# A nanobody against a putative quinol monooxygenase

The starting design is a 126-residue nanobody with no dependable modelled position on its target, a putative quinol monooxygenase from Desulfosediminicola.

Target sequence: MNTVYVTATVKAKPGMEKSLARELSAVVPKVRSEKGCLRYDLHISTDDVSTFLFYEIWESKEALEAHAKAPTLTTLQEKIADMIVSGEVRTWSEMNILM

Starting nanobody: QVQLQESGGGLVQAGGSLRLSCAASGSISSIYVMGWYRQAPGKEREFVAGIFDDGRTYYADSVKGRFTISRDNAKNTVYLQMNSLKPEDTAVYYCAVSTPALSWVFLRFGTNFLYWGQGTQVTVSS

Predicted structure:
């Protein structure tokens, strides 16, 4: 099983920053209880208060795939669709640093 | 690694139809979204249509009702049926696929597609 690291960034439309923050915050405890979720942390950018980052760790690719289709996330996406101007999801593997 | 091969572009008169195809090959067991984007000269690339592995489809407002996206999961091939073509549809059409989980809300931004085709020219004459 290969652990998957994820960064997910969303940027609010002008005037929607508080509404977006509220919706994003509300799902954090729910996602943290999903099978295979090792970390799910929400951050706000220090340079741009309209930009938010999820830092996530999933125990496997399969756990991440299940999360992507889970009602918690799909409902969130419906609620925030008109609140955002951009978004990006990246997956990462930890580099094995020997030396 | 995923390789994309587009086909089906060409020259067509307004009101006509074309069907684009894009076949994905390589390490393809986890393709979640396949999509079509287009770029006209001097303009930014824009979203046209996307289809998820579960069959959900999304269209840009400018093509809704005229274009139909479909996919053959066994072949990892996406199709774009383009009907009632207008001169404004003239562009290079690109196929794109995503292997990370991608929300439908990000389709319009085009930011999460890891693999892109080389593009196929569609020209609609008046």
């Amino acid at each position: 099983m290969n652990t998957v690291y994820v960064t997910a960034t969303v940027k609010a439309k002008p005037g929607m920053e508080k509404s977006l923050a509220r919706e994003l915050s509300a799902v954090v405890p729910k996602v943290r209880s999903e099978k295979g979720c090792l970390r799910y942390d929400l951050h706000i950018s220090t340079d741009d208060v309209s930009t938010f980052l999820f830092y996530e760790i999933w125990e496997s690719k399969e756990a991440l795939e299940a999360h992507a289709k889970a009602p918690t996330l799909t409902t969130l996406q419906e609620k925030i669709a008109d609140m955002i101007v951009s978004g990006e999801v990246r997956t990462w593997s930890e580099m094995n640093i020997l030396m | 690694q995923v390789q994309l091969q587009e086909s089906g572009g060409g020259l067509v008169q307004a009101g006509g139809s074309l069907r684009l195809s894009c076949a994905a090959s390589g390490s393809i067991s986890s393709i979640y979204v396949m999509g079509w984007y287009r770029q006209a000269p001097g303009k930014e690339r824009e979203f046209v249509a996307g289809i998820f592995d579960d069959g959900r489809t999304y269209y840009a407002d400018s093509v809704k009702g005229r274009f139909t996206i479909s996919r053959d999961n066994a072949k990892n091939t996406v199709y774009l049926q383009m009907n009632s073509l207008k001169p404004e549809d003239t562009a290079v059409y690109y196929c794109a696929v995503s292997t990370p989980a991608l929300s439908w809300v990000f389709l319009r931004f085009g930011t999460n597609f890891l693999y892109w085709g080389q593009g196929t020219q569609v020209t609609v004459s008046s």

All structures and effects on binding here are computed rather than measured, and rest on how a structure prediction model judges the interface. Residues are numbered sequentially along each chain, not by an antibody scheme. Every swap is made in the binder, and each mutant is built on and compared with the best design so far, called the current lead.

## The phenylalanines of CDR3

The first mutant has arginine in place of Phe106, a CDR3 residue whose contacts cannot be assigned in the starting design. With this swap, the binder is predicted to end up binding worse. Its position remains uncertain, so any cost of trading a hydrophobic ring for a charge is only an inference.

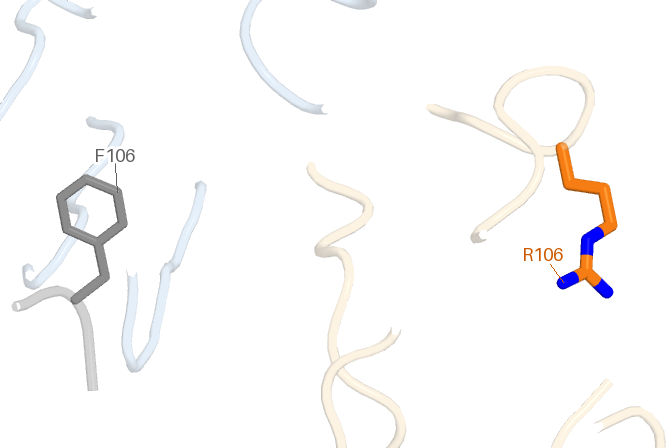
Arginine (orange) in place of Phe106 (gray), with the old binder laid onto the new pose and no target residue (blue in other close-ups) near enough to draw. Dashes in these pictures mark polar contacts in a single prediction; the discussion ignores those that don't recur across predictions.

Glutamate goes in place of both Phe109 and Asn112, neither of which has a known partner. In the prediction, the pair appears detrimental to binding. No reliable pose emerges, and the effects of the two new negative charges cannot be separated.

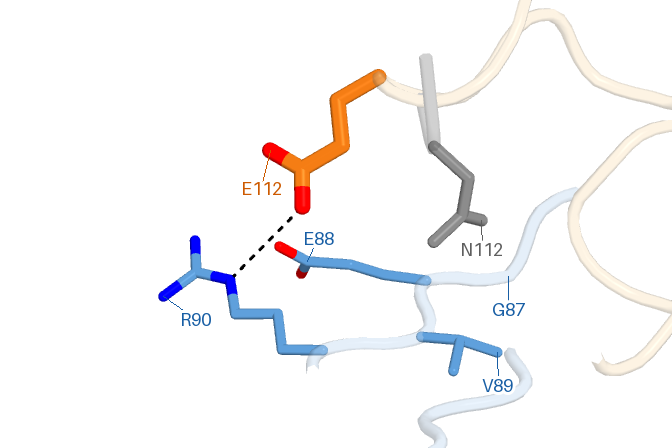
Glutamate in place of Asn112, with target Gly87, Glu88, Val89 and Arg90.

Valine in place of Phe109 alone exchanges the ring for a smaller, branched side chain. The model flags this as possibly making no difference to affinity, and the starting design stays the lead. Keeping the position hydrophobic may suffice, although no trustworthy contacts confirm it.

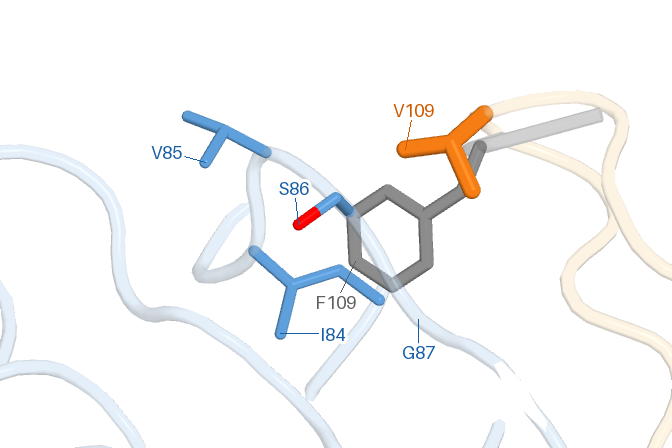
Valine in place of Phe109, with target Ile84 to Gly87 and the old binder laid onto the new pose.

## Across the three binding loops

In CDR1, leucine in place of Tyr32 removes a ring and a hydroxyl whose partners are undefined. The modelled interface is likely worse than that of the current lead. Tyrosine may offer something leucine lacks, but the placement is too uncertain to say what.

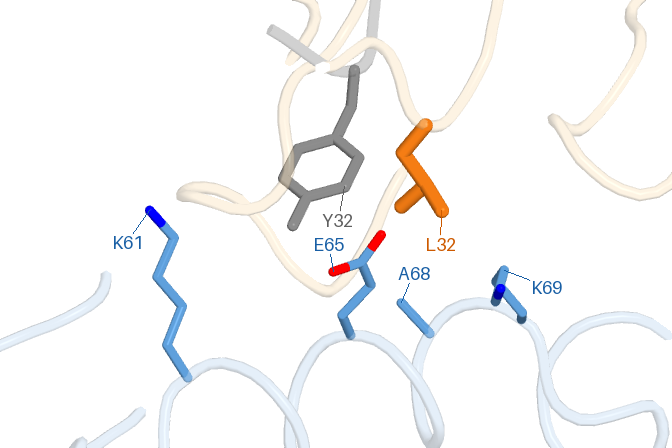
Leucine in place of Tyr32, with target Lys61, Glu65, Ala68 and Lys69.

Glycine in place of Phe109 and serine in place of Phe113 take two rings, both without assigned contacts, out of CDR3. The binder ends up with weaker predicted binding and still has no settled position. Lost hydrophobic bulk or a more flexible loop could be responsible, through either swap.

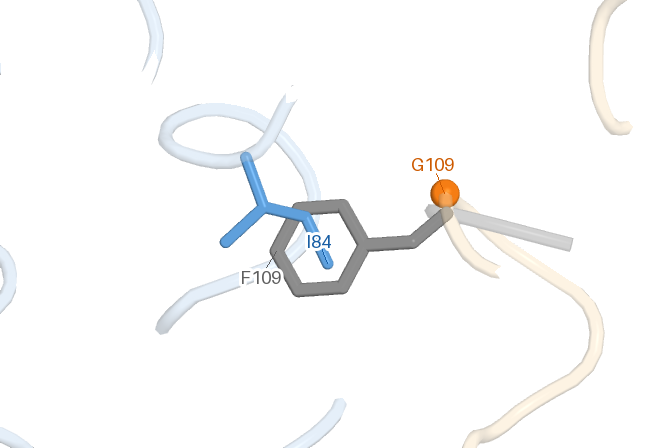
Glycine in place of Phe109, with target Ile84 and the old binder laid onto the new pose.

Histidine in place of Ser103 puts a ring at a small CDR3 position with no established partner. The swap appears detrimental to computed binding. No reliable contacts explain this, though the position may have little room for a larger side chain.

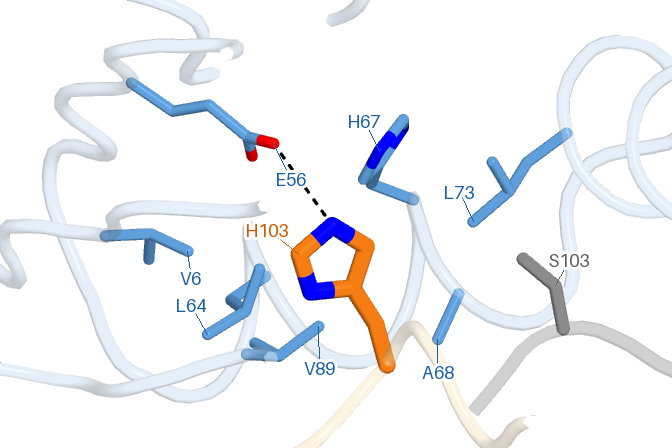
Histidine in place of Ser103, with target residues including Leu64, His67 and Val89, and the old binder laid onto the new pose.

In CDR2, glutamine in place of Asp53 lengthens the side chain and removes a negative charge whose partner, if any, is unknown. The prediction flags a possible affinity loss. The charge may be useful, but this mutant has no dependable pose to show how.

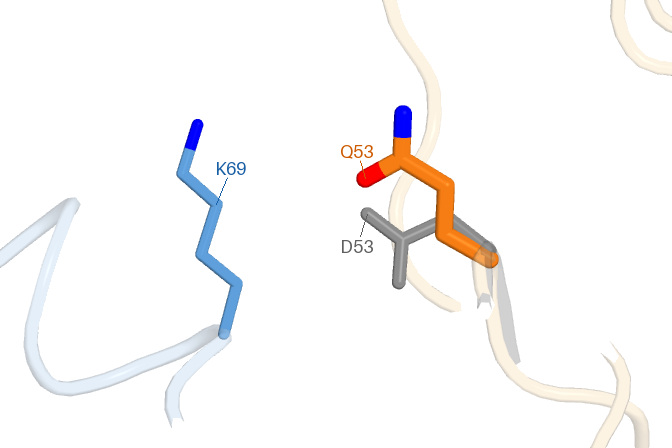
Glutamine in place of Asp53, with target Lys69 and the old binder laid onto the new pose.

Alanine in place of Ser30 in CDR1 comes with tyrosine in place of Asn112 in CDR3, replacing two small polar residues of uncertain role. The predicted interface is likely poorer than the current lead's. The binder's position stays unresolved, and neither swap can be singled out.

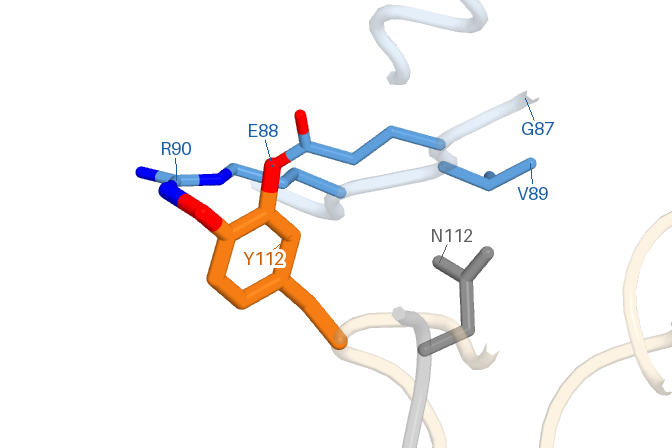
Tyrosine in place of Asn112, with target Gly87 to Arg90.

## The middle of CDR3

Glycine in place of Ser103 and isoleucine in place of Val105 alter two more residues without assigned contacts. With these swaps, the binder is predicted to end up binding better, and both are carried forward in the new lead.

The nanobody now has a credible pose. Its Ile105 nestles against target Gln77, Ile80, Ala81 and Ile84, a largely hydrophobic patch where a helix runs into a loop, while its Gly103 only grazes target Gln77. Isoleucine's extra carbon may fill the patch, and glycine may let CDR3 bend or approach more closely. Neither swap is tested alone, so the credit belongs to the pair.

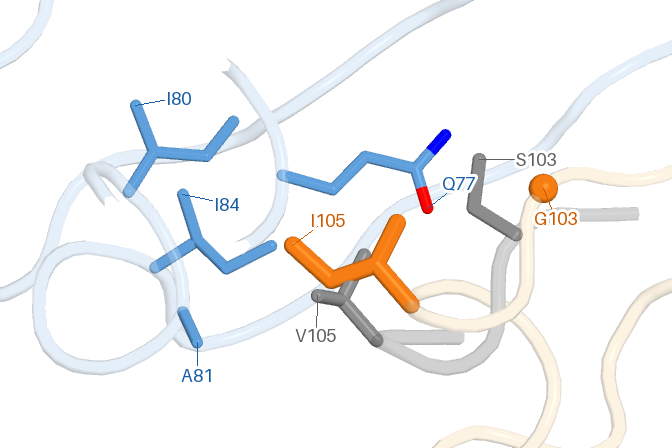
Isoleucine in place of Val105 and glycine in place of Ser103, with target Gln77, Ile80, Ala81 and Ile84.

Asparagine in place of Phe106 removes a ring that lies on the target's strand residues Val10, Gly87, Glu88 and Val89. The swap appears inconsequential for predicted binding and is not kept.

Asn106 rests on target Val89 and hydrogen-bonds to its backbone. Nearby, binder Trp104 and Ile105 give up contacts with target Gln77, while the former gains target Ile84 and the latter target Val10 and Gly87. The new bond and the repacking may offset the missing ring.

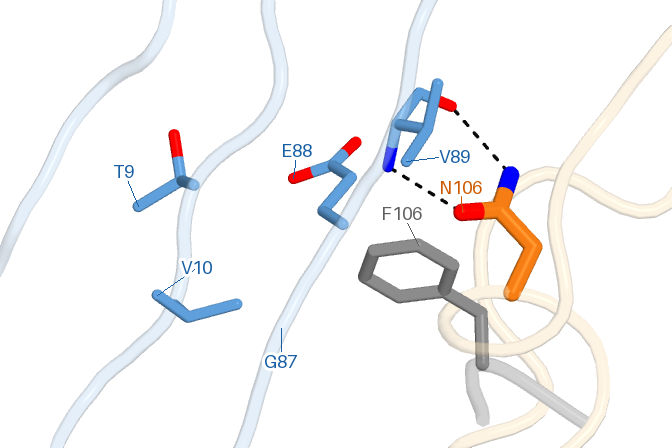
Asparagine in place of Phe106, with target Thr9, Val10 and Gly87 to Val89.

The next mutant has glutamate in place of Asp54 and methionine in place of Trp104. Asp54, in CDR2, only brushes target Lys69, whereas Trp104 lies against target Gln77, Glu78 and Ala81 and hydrogen-bonds to that glutamine through both backbone and side chain. The model flags a possible large loss of affinity.

The binder no longer has a reliable position. Methionine supplies neither tryptophan's broad face nor its ring NH, which makes it the likelier cause, though the glutamate may contribute.

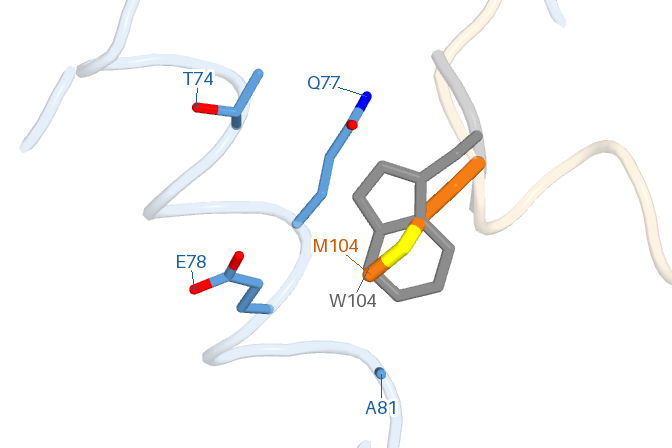
Methionine in place of Trp104, with target Thr74, Gln77, Glu78 and Ala81.

## CDR3 and the target's strand

Arginine in place of Pro100 puts a long, charged side chain at a position that makes no lasting contact with the target. The modelled interface is likely far better than that of the current lead, and this mutant takes over.

Arg100 hydrogen-bonds to the backbone of target Val89 and lies against target Arg90, despite their like charges. A bond to the backbone of target Gly87 passes from binder Thr111 to binder Asn112, and some packing on target Glu88 and Val89 is lost. The swap may help seat this version of the loop along the strand, through the new bond or a change in backbone shape.

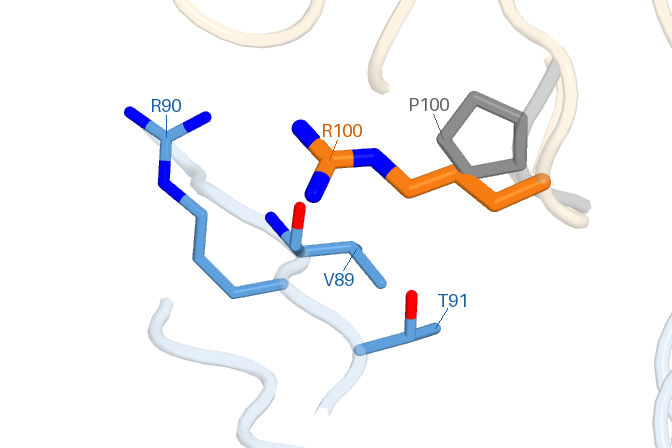
Arginine in place of Pro100, with target Val89, Arg90 and Thr91.

Serine in place of Gly103 is paired with proline in place of Arg108. The glycine lightly touches target Gln77, and the arginine hydrogen-bonds to the backbone of target Ala81. The binder ends up binding far worse in the prediction, and its pose becomes uncertain.

Proline cannot reproduce arginine's bond and restricts the backbone, while serine may crowd a tight spot. Either or both could unseat the loop.

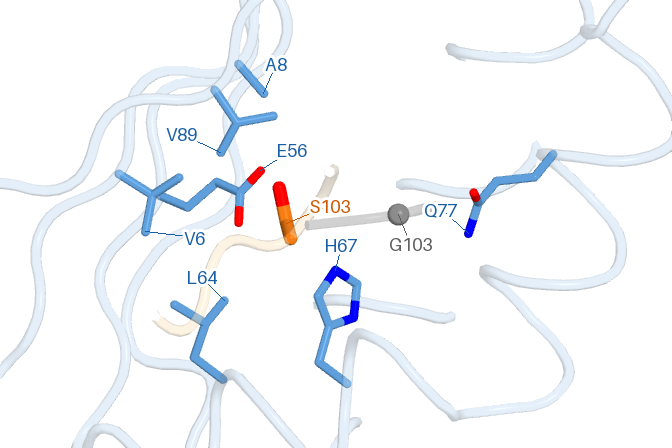
Serine in place of Gly103, with the mutant laid onto the earlier pose near target residues including Leu64, His67, Gln77 and Val89.

Tyrosine in place of Phe106 adds a hydroxyl to the ring that now covers target Val10, Gly87 and Val89. This appears to matter little for modelled binding, and the lead keeps phenylalanine.

Tyr106 holds the same partners and adds target Glu88. Meanwhile binder Arg100 stops resting on target Arg90, and binder Ile105 loses a backbone hydrogen bond to target Gln77. The two rings probably do much the same job.

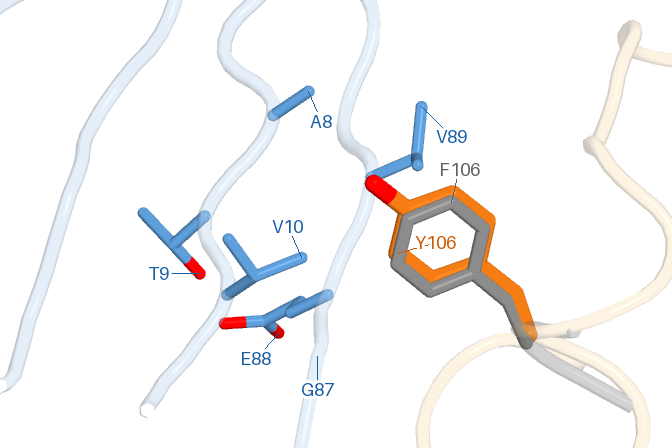
Tyrosine in place of Phe106, with target Ala8 to Val10 and Gly87 to Val89.

Glutamate in place of Ser29 accompanies tyrosine in place of Asn112. Ser29, in CDR1, has no consistent partner, while Asn112 hydrogen-bonds to the backbone of target Gly87 and Val89 and touches target Glu88. The computed result flags a possible steep drop in affinity.

Neither new residue holds a contact. Binder Arg100 also loses touch with target Val89 and Arg90, although binder Phe106 regains target Glu88. A short amide suits pairing with a strand's backbone, and tyrosine probably cannot copy that geometry, but its effect is not isolated from the glutamate's.

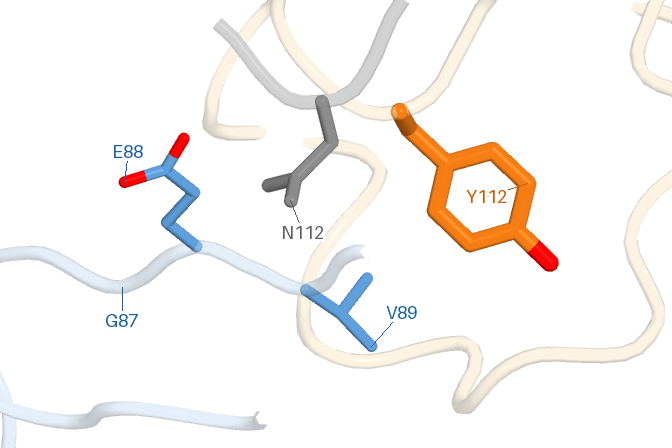
Tyrosine in place of Asn112, with target Gly87, Glu88 and Val89.

## The flanks of CDR3

Proline in place of Gly110 constrains a flexible position that has no persistent contact with the target. The predicted interface is likely better than the current lead's, and the swap is carried forward.

Pro110 makes no lasting contact either, and binder Arg100 loses its packing against target Arg90, so contacts do not explain the gain. Proline may hold the loop nearer its bound shape, reducing the cost of ordering it.

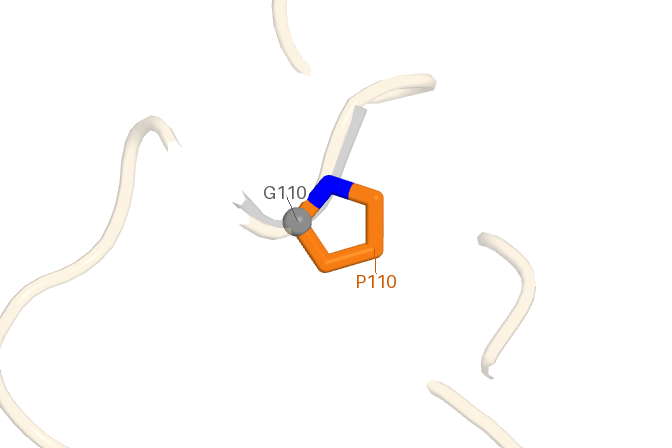
Proline in place of Gly110, with no target residue near enough to draw.

Proline in place of Arg100 restores the original residue, now in a loop that contains Pro110. Here the arginine bonds to the backbone of target Val89, sits near target Arg90 and leans on target Thr91. The binder is expected to end up binding about as well as before, and the lead retains arginine.

Pro100 keeps only the contact with target Thr91. Arginine's earlier advantage thus seems to depend on context: with Pro110 shaping the loop, its hydrogen bond may be dispensable.

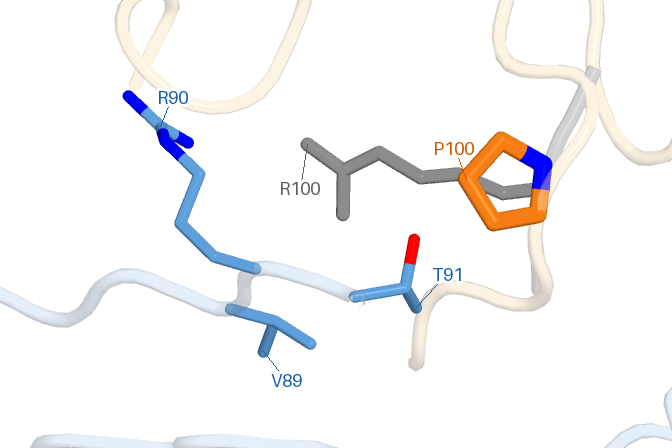
Proline in place of Arg100, with target Val89, Arg90 and Thr91.

Aspartate in place of Arg100 reverses the charge beside the same target residues, Val89, Arg90 and Thr91. The swap appears detrimental to predicted binding and is not kept.

Asp100 touches target Thr91 and hydrogen-bonds to its backbone and side chain. Binder Tyr32 gains a bond to target Glu65, and binder Leu102 meets target Leu64 and Ala68. However, target Lys69 loses its salt bridge with binder Asp53 and its packing with binder Tyr32, and binder Trp104 loses its backbone bond to target Gln77. These losses may outweigh both the new contacts and any relief of charge repulsion.

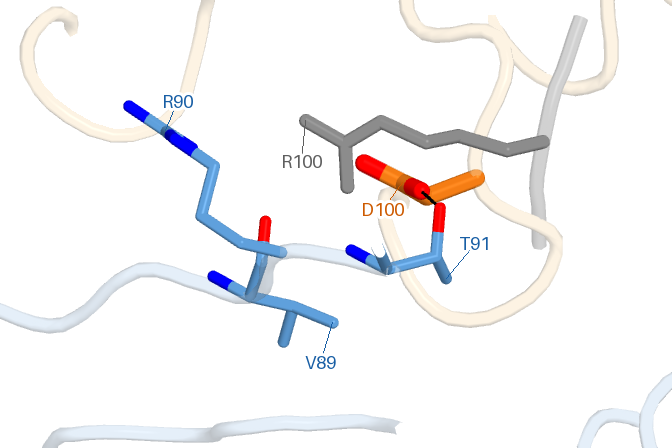
Aspartate in place of Arg100, with target Val89, Arg90 and Thr91.

## The whole interface

The best design carries arginine in place of Pro100, glycine in place of Ser103, isoleucine in place of Val105 and proline in place of Gly110. Its interface is confidently modelled, and it is predicted to bind far better than the starting design.

Final nanobody: QVQLQESGGGLVQAGGSLRLSCAASGSISSIYVMGWYRQAPGKEREFVAGIFDDGRTYYADSVKGRFTISRDNAKNTVYLQMNSLKPEDTAVYYCAVSTRALGWIFLRFPTNFLYWGQGTQVTVSS

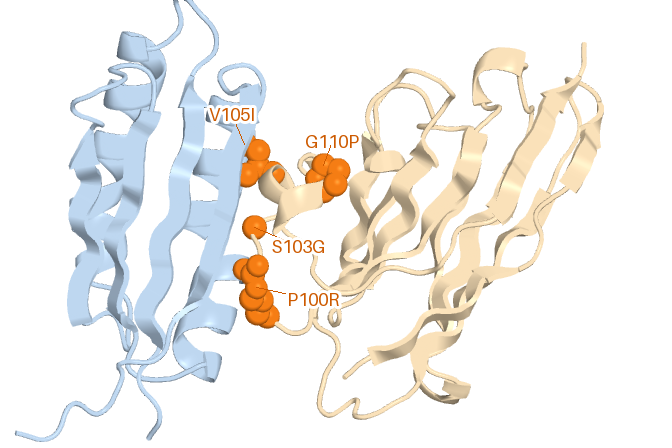
The final complex, with the target pale blue, the binder pale orange and the side chains that differ from the start as orange spheres.

The predictions favor a CDR3 that lays hydrophobic side chains across the target's helix and strands. Binder Trp104 and Ile105 cover the patch from target Gln77 to Ile84, while binder Phe106 and Phe109 cover target Val10 and the stretch from Ile84 to Val89. Binder position 106 also accepts tyrosine or asparagine, and position 109 tolerates valine in the starting design.

Around this core, they favor polar groups that bond to the target's backbone, as binder Arg108, Asn112 and Arg100 do, although proline serves about as well at 100 once Pro110 is present. Glycine at 103, introduced together with Ile105, and proline at 110 probably help through loop shape. On the target's other contacted helix, Lys61 bonds to binder Ser30, and Lys69 meets the ring of binder Tyr32 and the negative charge of binder Asp53.

The predictions disfavor leucine at binder position 32, glutamine at 53, aspartate at 100, histidine at 103 and arginine at 106. The largest predicted losses come from double mutants that remove binder Trp104, Arg108 or Asn112, so these residues are best retained, even though none is tested alone.